# Editing a nanobody against thioredoxin domain-containing protein 17

The starting design is a nanobody that rests all three CDR loops and part of its framework against thioredoxin domain-containing protein 17 from Hymenoptera. All structures and binding outcomes here are computed predictions, so experiments might disagree.

Target: MVRCLRLQGYENFLKYVDDLETAESVYILYTGTKLPDTGKSWCPDCVEADPFIEQGFEAAPEETQLIIVEVGDRSFWKDRNCPFRTNPITRLKVLPTLIKWNTEKRLEGDQLLKPELIDMLITEDD

Starting binder: DVQLVESGGGLVQPGGSLRLSCAASESISGINLLAWYRQGPGEQRELVAVIFAGGAANYADSVKGRFTISRDNAKNMVYLLMSNLRPEDTAVYYCNRGEYHPWGQGTQVTVSS

Numbering runs sequentially along each chain, without an antibody scheme. The binder's L33, L47, V50 and F52 gather around target loop residues P88 and I89. CDR1 lies by target T22, CDR2 reaches target W101 to E104, and CDR3 meets the target helix bearing L14, K15 and D18.

## G30S

Is G30S a neutral change for binding?

Result: Yes, it is predicted to be about neutral, and G30 stays. This CDR1 glycine only grazes target T22, and the serine design cannot be placed reliably.

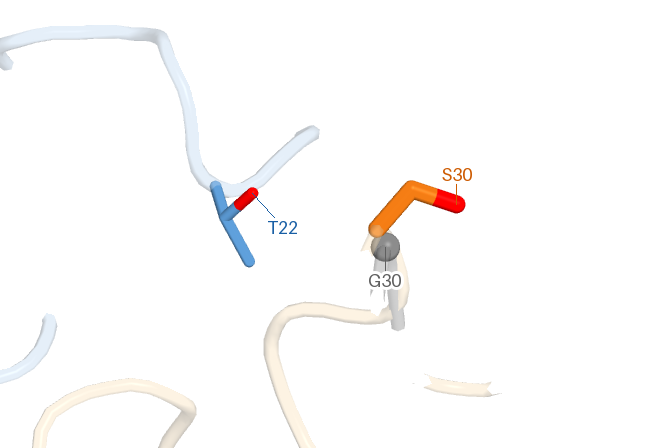
G30S beside target T22, with old side chains in gray, new ones in orange and target residues in blue. Dashes in these pictures mark polar contacts in a single prediction; the text counts only contacts that most of the models share.

## G98R

Is G98R a downgrade from the best design so far?

Result: Yes, a predicted downgrade. G98 in CDR3 lightly touches target D18. Arginine might pair with that acid, but its design has no dependable pose, perhaps for lack of room.

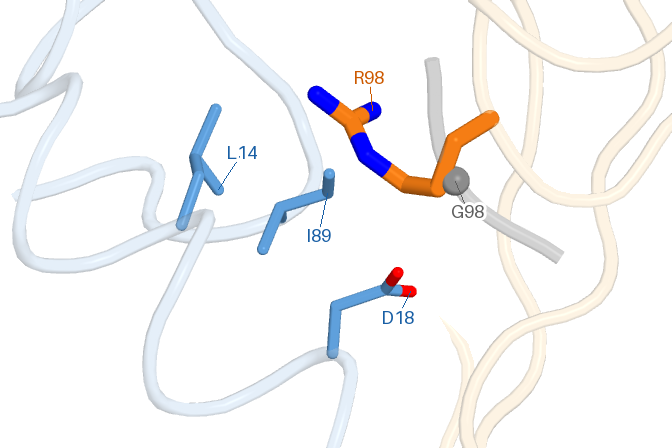
G98R with target L14, D18 and I89.

## V50L

Is binding better after V50L, or not?

Result: No, it is modelled as worse. V50 in CDR2 sits against target P88 and I89. Leucine is also nonpolar but longer and may crowd them, though its placement is uncertain.

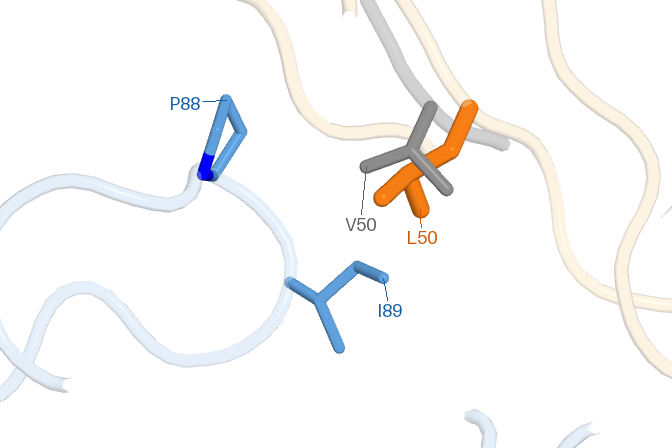
V50L with target P88 and I89.

## I31V

Does I31V leave binding about where it is?

Result: Yes, the prediction is neutral, and I31 stays. This CDR1 residue brushes target T22, while valine makes no lasting contact. Binder N32 gains a hydrogen bond to the target's V17 backbone, without evident benefit.

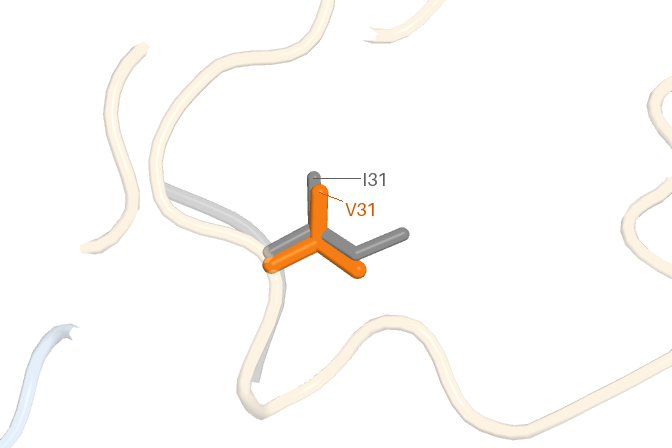
I31V, with no target residue near enough to draw.

## F52L, N58D, Y59K and Y100M

Should these four edits together be considered a downgrade?

Result: Yes, predicted binding is worse. Beforehand, binder F52 lies against target I89, W101 and N102, binder N58 and Y59 hydrogen-bond to target P88 and R91 respectively, and binder Y100 covers the target helix. The edited design finds no convincing position, and no single edit can be blamed.

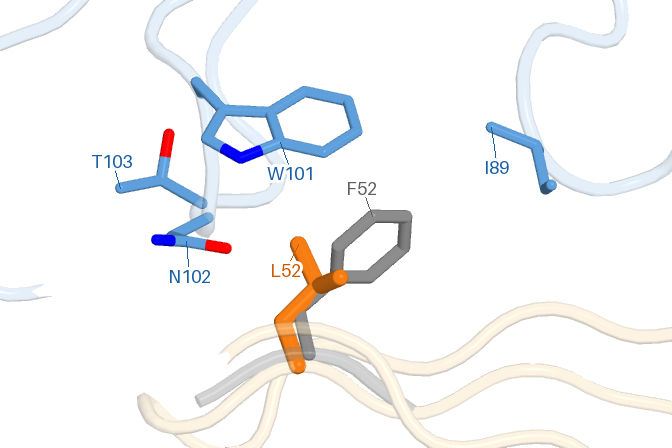
F52L laid onto the earlier design's pose, with target I89, W101, N102 and T103.

## G54Q

Does G54Q make binding better?

Result: No, computed binding is about unchanged, and G54 stays. Glutamine in CDR2 rests against target N102, which glycine only skims, but the added contact brings no clear gain.

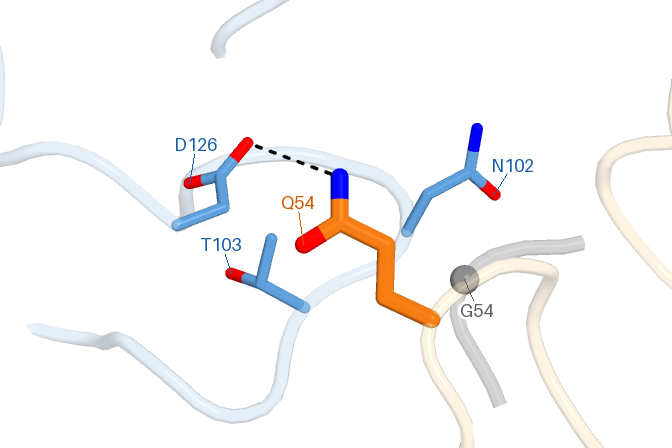
G54Q with target N102, T103 and D126.

## S29F

Is S29F neutral as far as binding goes?

Result: No, it is predicted to be detrimental. S29 in CDR1 hardly reaches target T22. With the bulky phenylalanine the pose is uncertain, so contacts do not explain the loss.

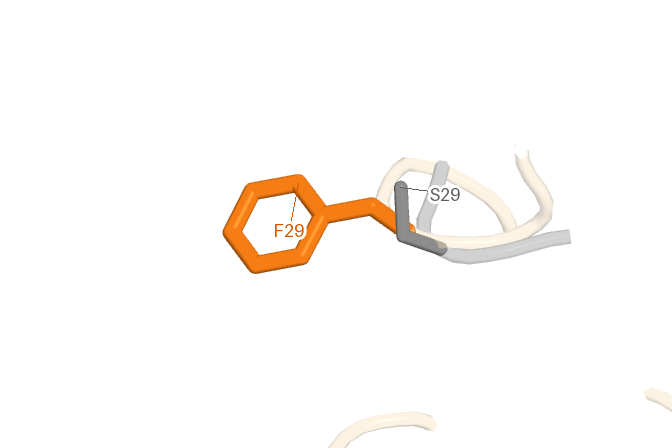
S29F, with no target residue near enough to draw.

## G54T

Is G54T a step down from the best design so far?

Result: Yes, a modelled step down. Glycine's light touch on target N102 gives way to an unresolved pose. Since glutamine is tolerated here, the trouble may be threonine's branching close to the backbone.

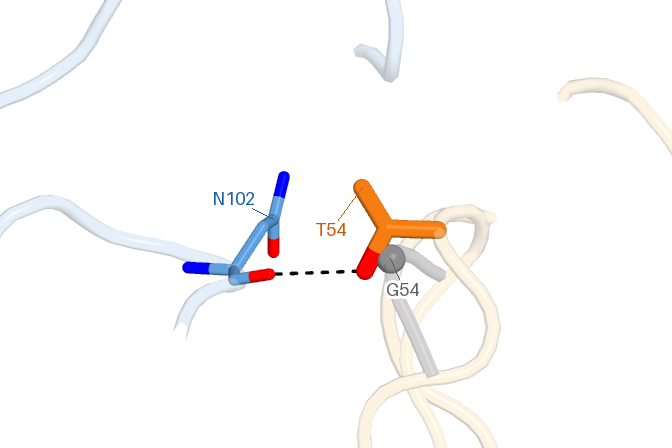
G54T beside target N102.

## A56H

Is binding better after A56H, or not?

Result: Far better, by prediction, and this becomes the best design so far. A56 in CDR2 contacts target T103 and E104. Histidine keeps both, reaches target N102 and hydrogen-bonds to the T103 backbone. Its polar ring probably suits this polar loop by covering more surface while supplying a bond that alanine's methyl group cannot.

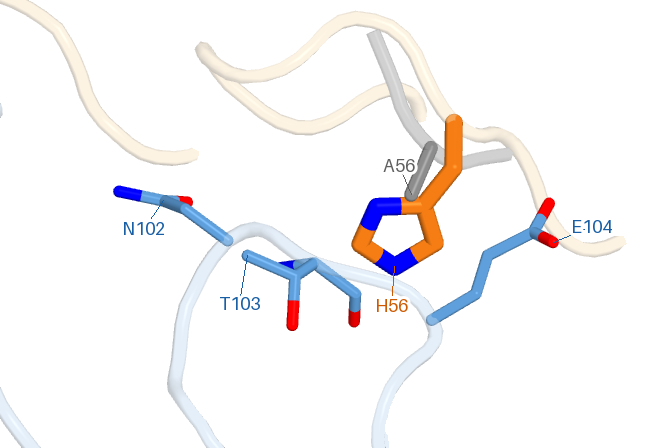
A56H with target N102, T103 and E104.

## N58I

Is N58I a neutral change?

Result: No, it is predicted to be beneficial and is carried forward with H56. In CDR2, isoleucine gives up asparagine's hydrogen bond to the target's P88 backbone but lies against both P88 and I89, plausibly a good nonpolar match. Elsewhere, binder H101 gains a hydrogen bond to target D19, while binder N32 leaves target L20 and binder L33 eases away from target I89.

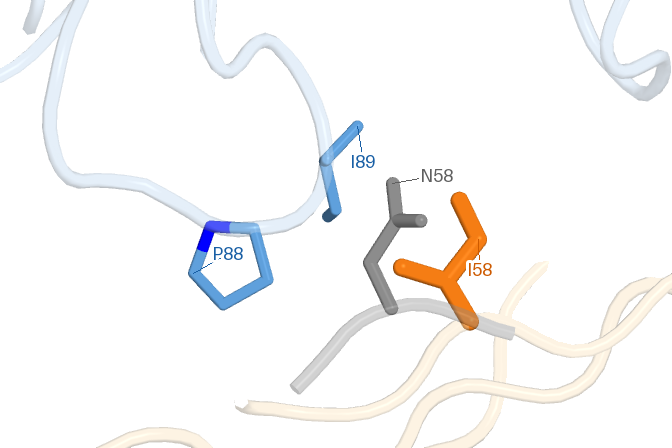
N58I with target P88 and I89.

## N32T

Should N32T count as a downgrade?

Result: Yes, a computed downgrade. N32 in CDR1 hydrogen-bonds to target N102, whereas threonine bonds to the backbone of target L20 and E21. Binder A53 also loses its contact with target T22. The new bonds apparently do not repay these losses.

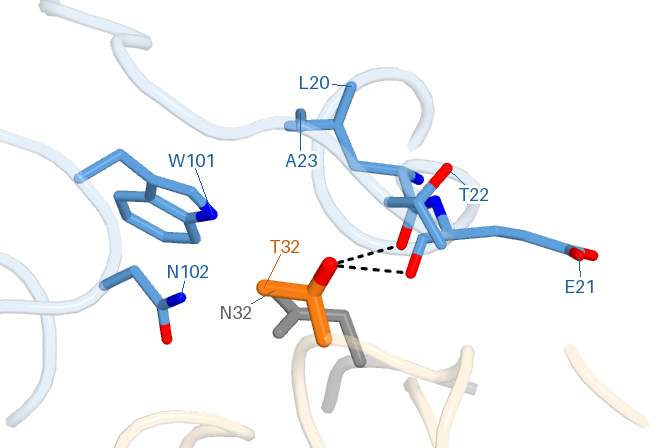
N32T with target L20, E21, T22 and N102.

## Y100R

Does binding improve with Y100R?

Result: No, it is predicted to be far worse. Y100 in CDR3 lies across target E11, L14 and K15, and the arginine design has no reliable pose. Despite the nearby acids, a flexible, charged chain seems a poor substitute for the ring.

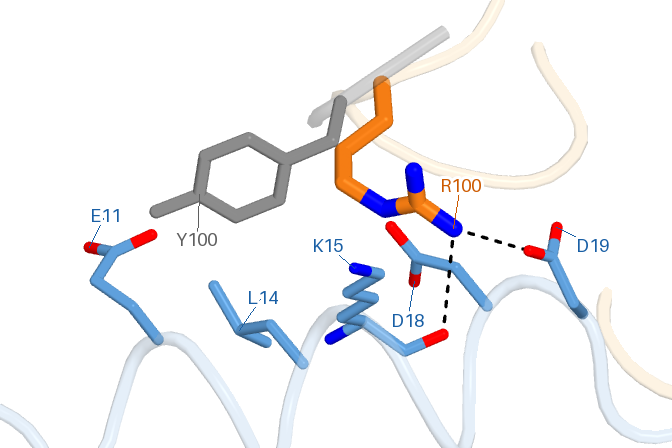
Y100R with target E11, L14, K15, D18 and D19.

## H56A

Is the reversion H56A neutral?

Result: No, it is modelled as detrimental. Histidine spans target N102, T103 and E104, while alanine now only grazes N102. This supports the idea that the ring's coverage of the loop matters.

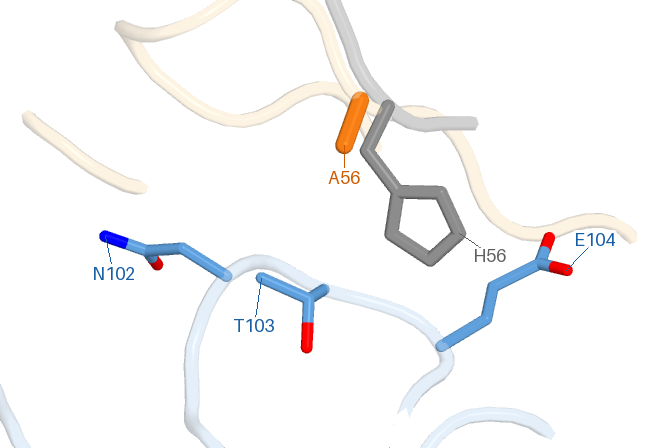
H56A with target N102, T103 and E104.

## G30S, N32T, L33Y and I58N

Is this combination a downgrade from the best design so far?

Result: No, it is a predicted upgrade, and all four edits are carried forward. In CDR1, S30 turns a light touch into a backbone-to-backbone hydrogen bond with target T22. Binder T32 keeps the bond to target N102 and adds bonding and packing with target W101. Where binder L33 only skims target D18, I89 and W101, tyrosine presses against all three and hydrogen-bonds to D18.

In CDR2, restored N58 trades contact with target I89 for its bond to the P88 backbone. Binder V50 gains contact with P88, and binder F52 gains I89 but loses target N102. Y33 looks well suited to this partly polar patch, but no edit can be credited separately. N32T alone is unfavorable, so its effect may depend on its neighbors.

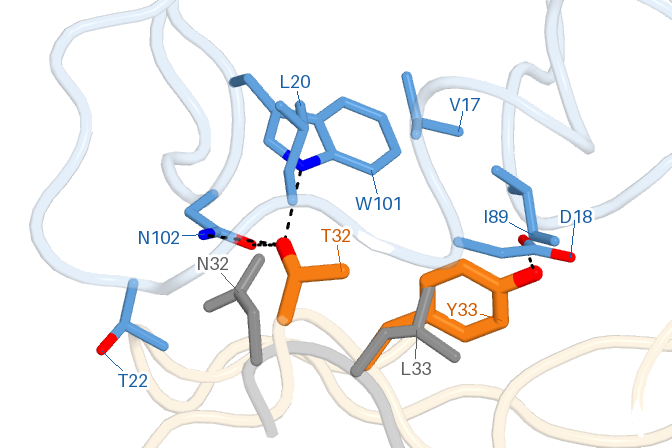
N32T and L33Y with target D18, T22, I89, W101 and N102.

## Y33W, F52Y, G54A and G98M

Is binding better after these four edits, or not?

Result: No, it is expected to be far worse. Binder Y33 and F52 share target I89 and W101, while the two glycines lightly touch target N102 and D18. Every edit adds bulk, and tryptophan lacks tyrosine's hydroxyl for bonding to D18. Crowding is plausible, but the new pose is uncertain and the causes cannot be separated.

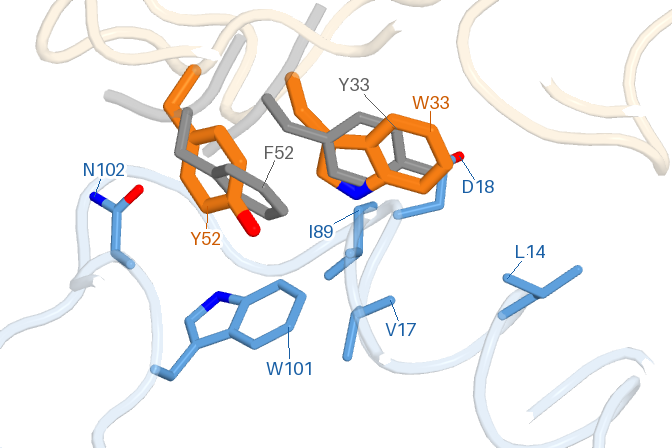
Y33W and F52Y with target D18, I89, W101 and N102.

## Y100R with the edited CDR1

Is Y100R neutral in this setting?

Result: No, it is predicted to be detrimental. Of tyrosine's target partners E11, L14 and K15, arginine keeps only K15. Binder E99 also loses target L14, although binder T32 gains target L20. The ring seems to help hold CDR3 along the helix.

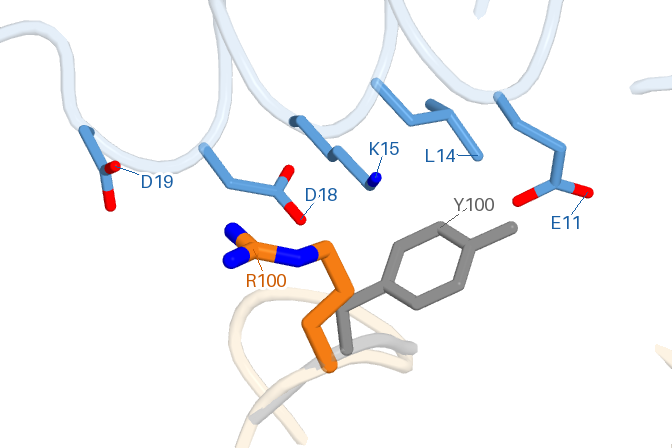
Y100R with target E11, L14, K15, D18 and D19.

## E99L

Should E99L be considered a downgrade?

Result: Yes, a large one in the prediction. E99 in CDR3 rests against target L14. Leucine might seem a natural partner for that nonpolar residue, yet it only brushes L14 and target D18. The contacts alone do not explain so large a loss.

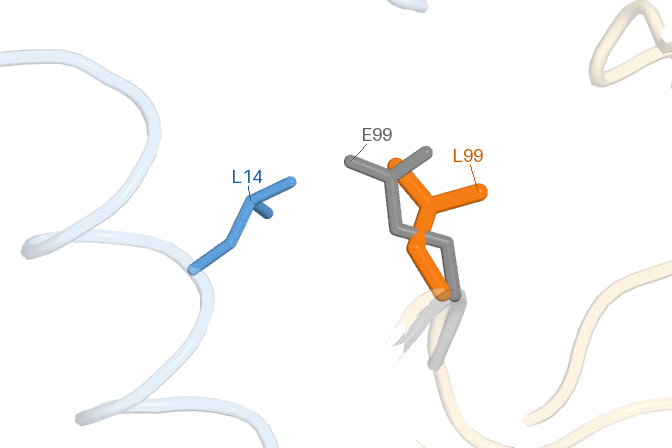
E99L beside target L14.

## T32D

Is binding better with T32D?

Result: No, it is modelled as worse. The binder adopts a different pose, in which aspartate lacks threonine's bonds to target W101 and N102 and merely grazes target G72. A negative charge may be unwelcome near target D18 and E21.

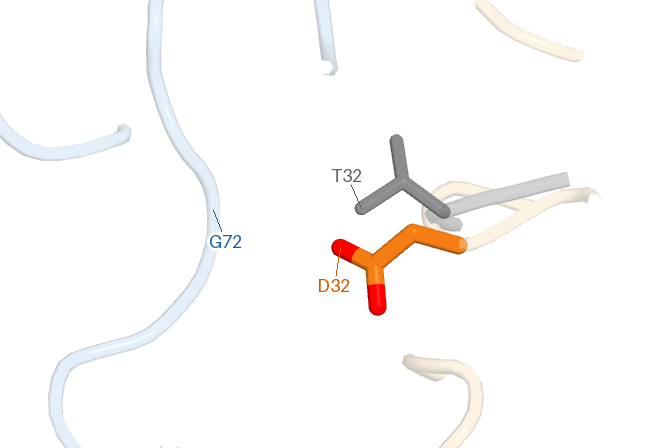
T32D near target G72, with the old binder laid onto the new pose.

## Y59I

Is Y59I a neutral change for binding?

Result: Yes, it is predicted to be about neutral, and Y59 stays. This CDR2 position hydrogen-bonds to target R91 through its backbone, which may explain why isoleucine serves as well. Binder T32 gains contact with target L20, to no clear advantage.

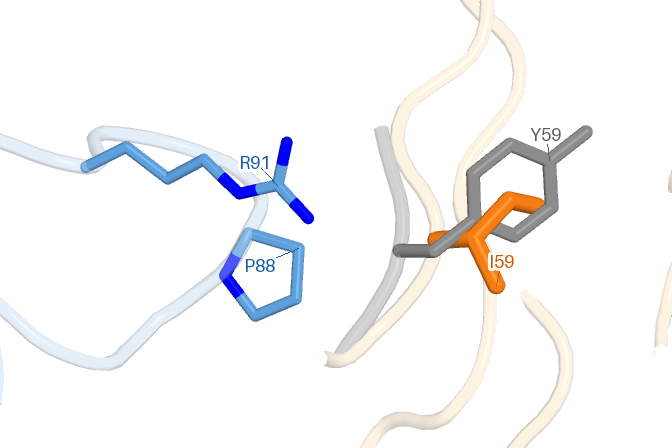
Y59I with target P88 and R91.

## Which design comes out best?

The best design overall carries G30S, N32T, L33Y and A56H. It is predicted to bind far better than the start, and its interface is modelled with confidence.

Final binder: DVQLVESGGGLVQPGGSLRLSCAASESISSITYLAWYRQGPGEQRELVAVIFAGGHANYADSVKGRFTISRDNAKNMVYLLMSNLRPEDTAVYYCNRGEYHPWGQGTQVTVSS

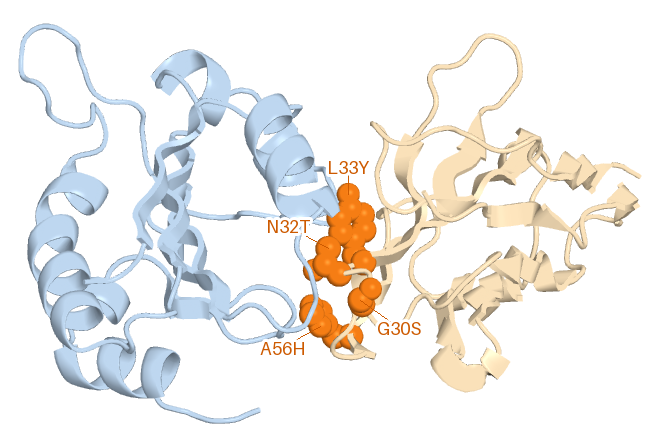
The whole final complex, with the target in pale blue, the binder in pale orange and side chains that differ from the start as orange spheres.

## What does this target want from a binder?

The predictions favor a polar ring at binder position 56, where histidine covers target N102 to E104 and gives the largest gain from a single edit. They also favor S30, T32 and Y33 as a group: small polar residues by target T22, W101 and N102, and a hydroxyl-bearing ring bridging target D18, I89 and W101.

Around target P88 and I89, the favored design keeps the binder's nonpolar L47, V50 and F52, while position 58 can offer either isoleucine's packing or asparagine's hydrogen bond. Target R91 meets binder D61 in a salt bridge and the backbone of position 59, which tolerates isoleucine. Along the target helix, the predictions favor keeping binder E99 and aromatic Y100, with H101 bonding to target D19.

They disfavor arginine at binder positions 98 and 100, leucine at 50 and 99, aspartate at 32, threonine at 54 and phenylalanine at 29, as well as enlarging 33, 52, 54 and 98 together.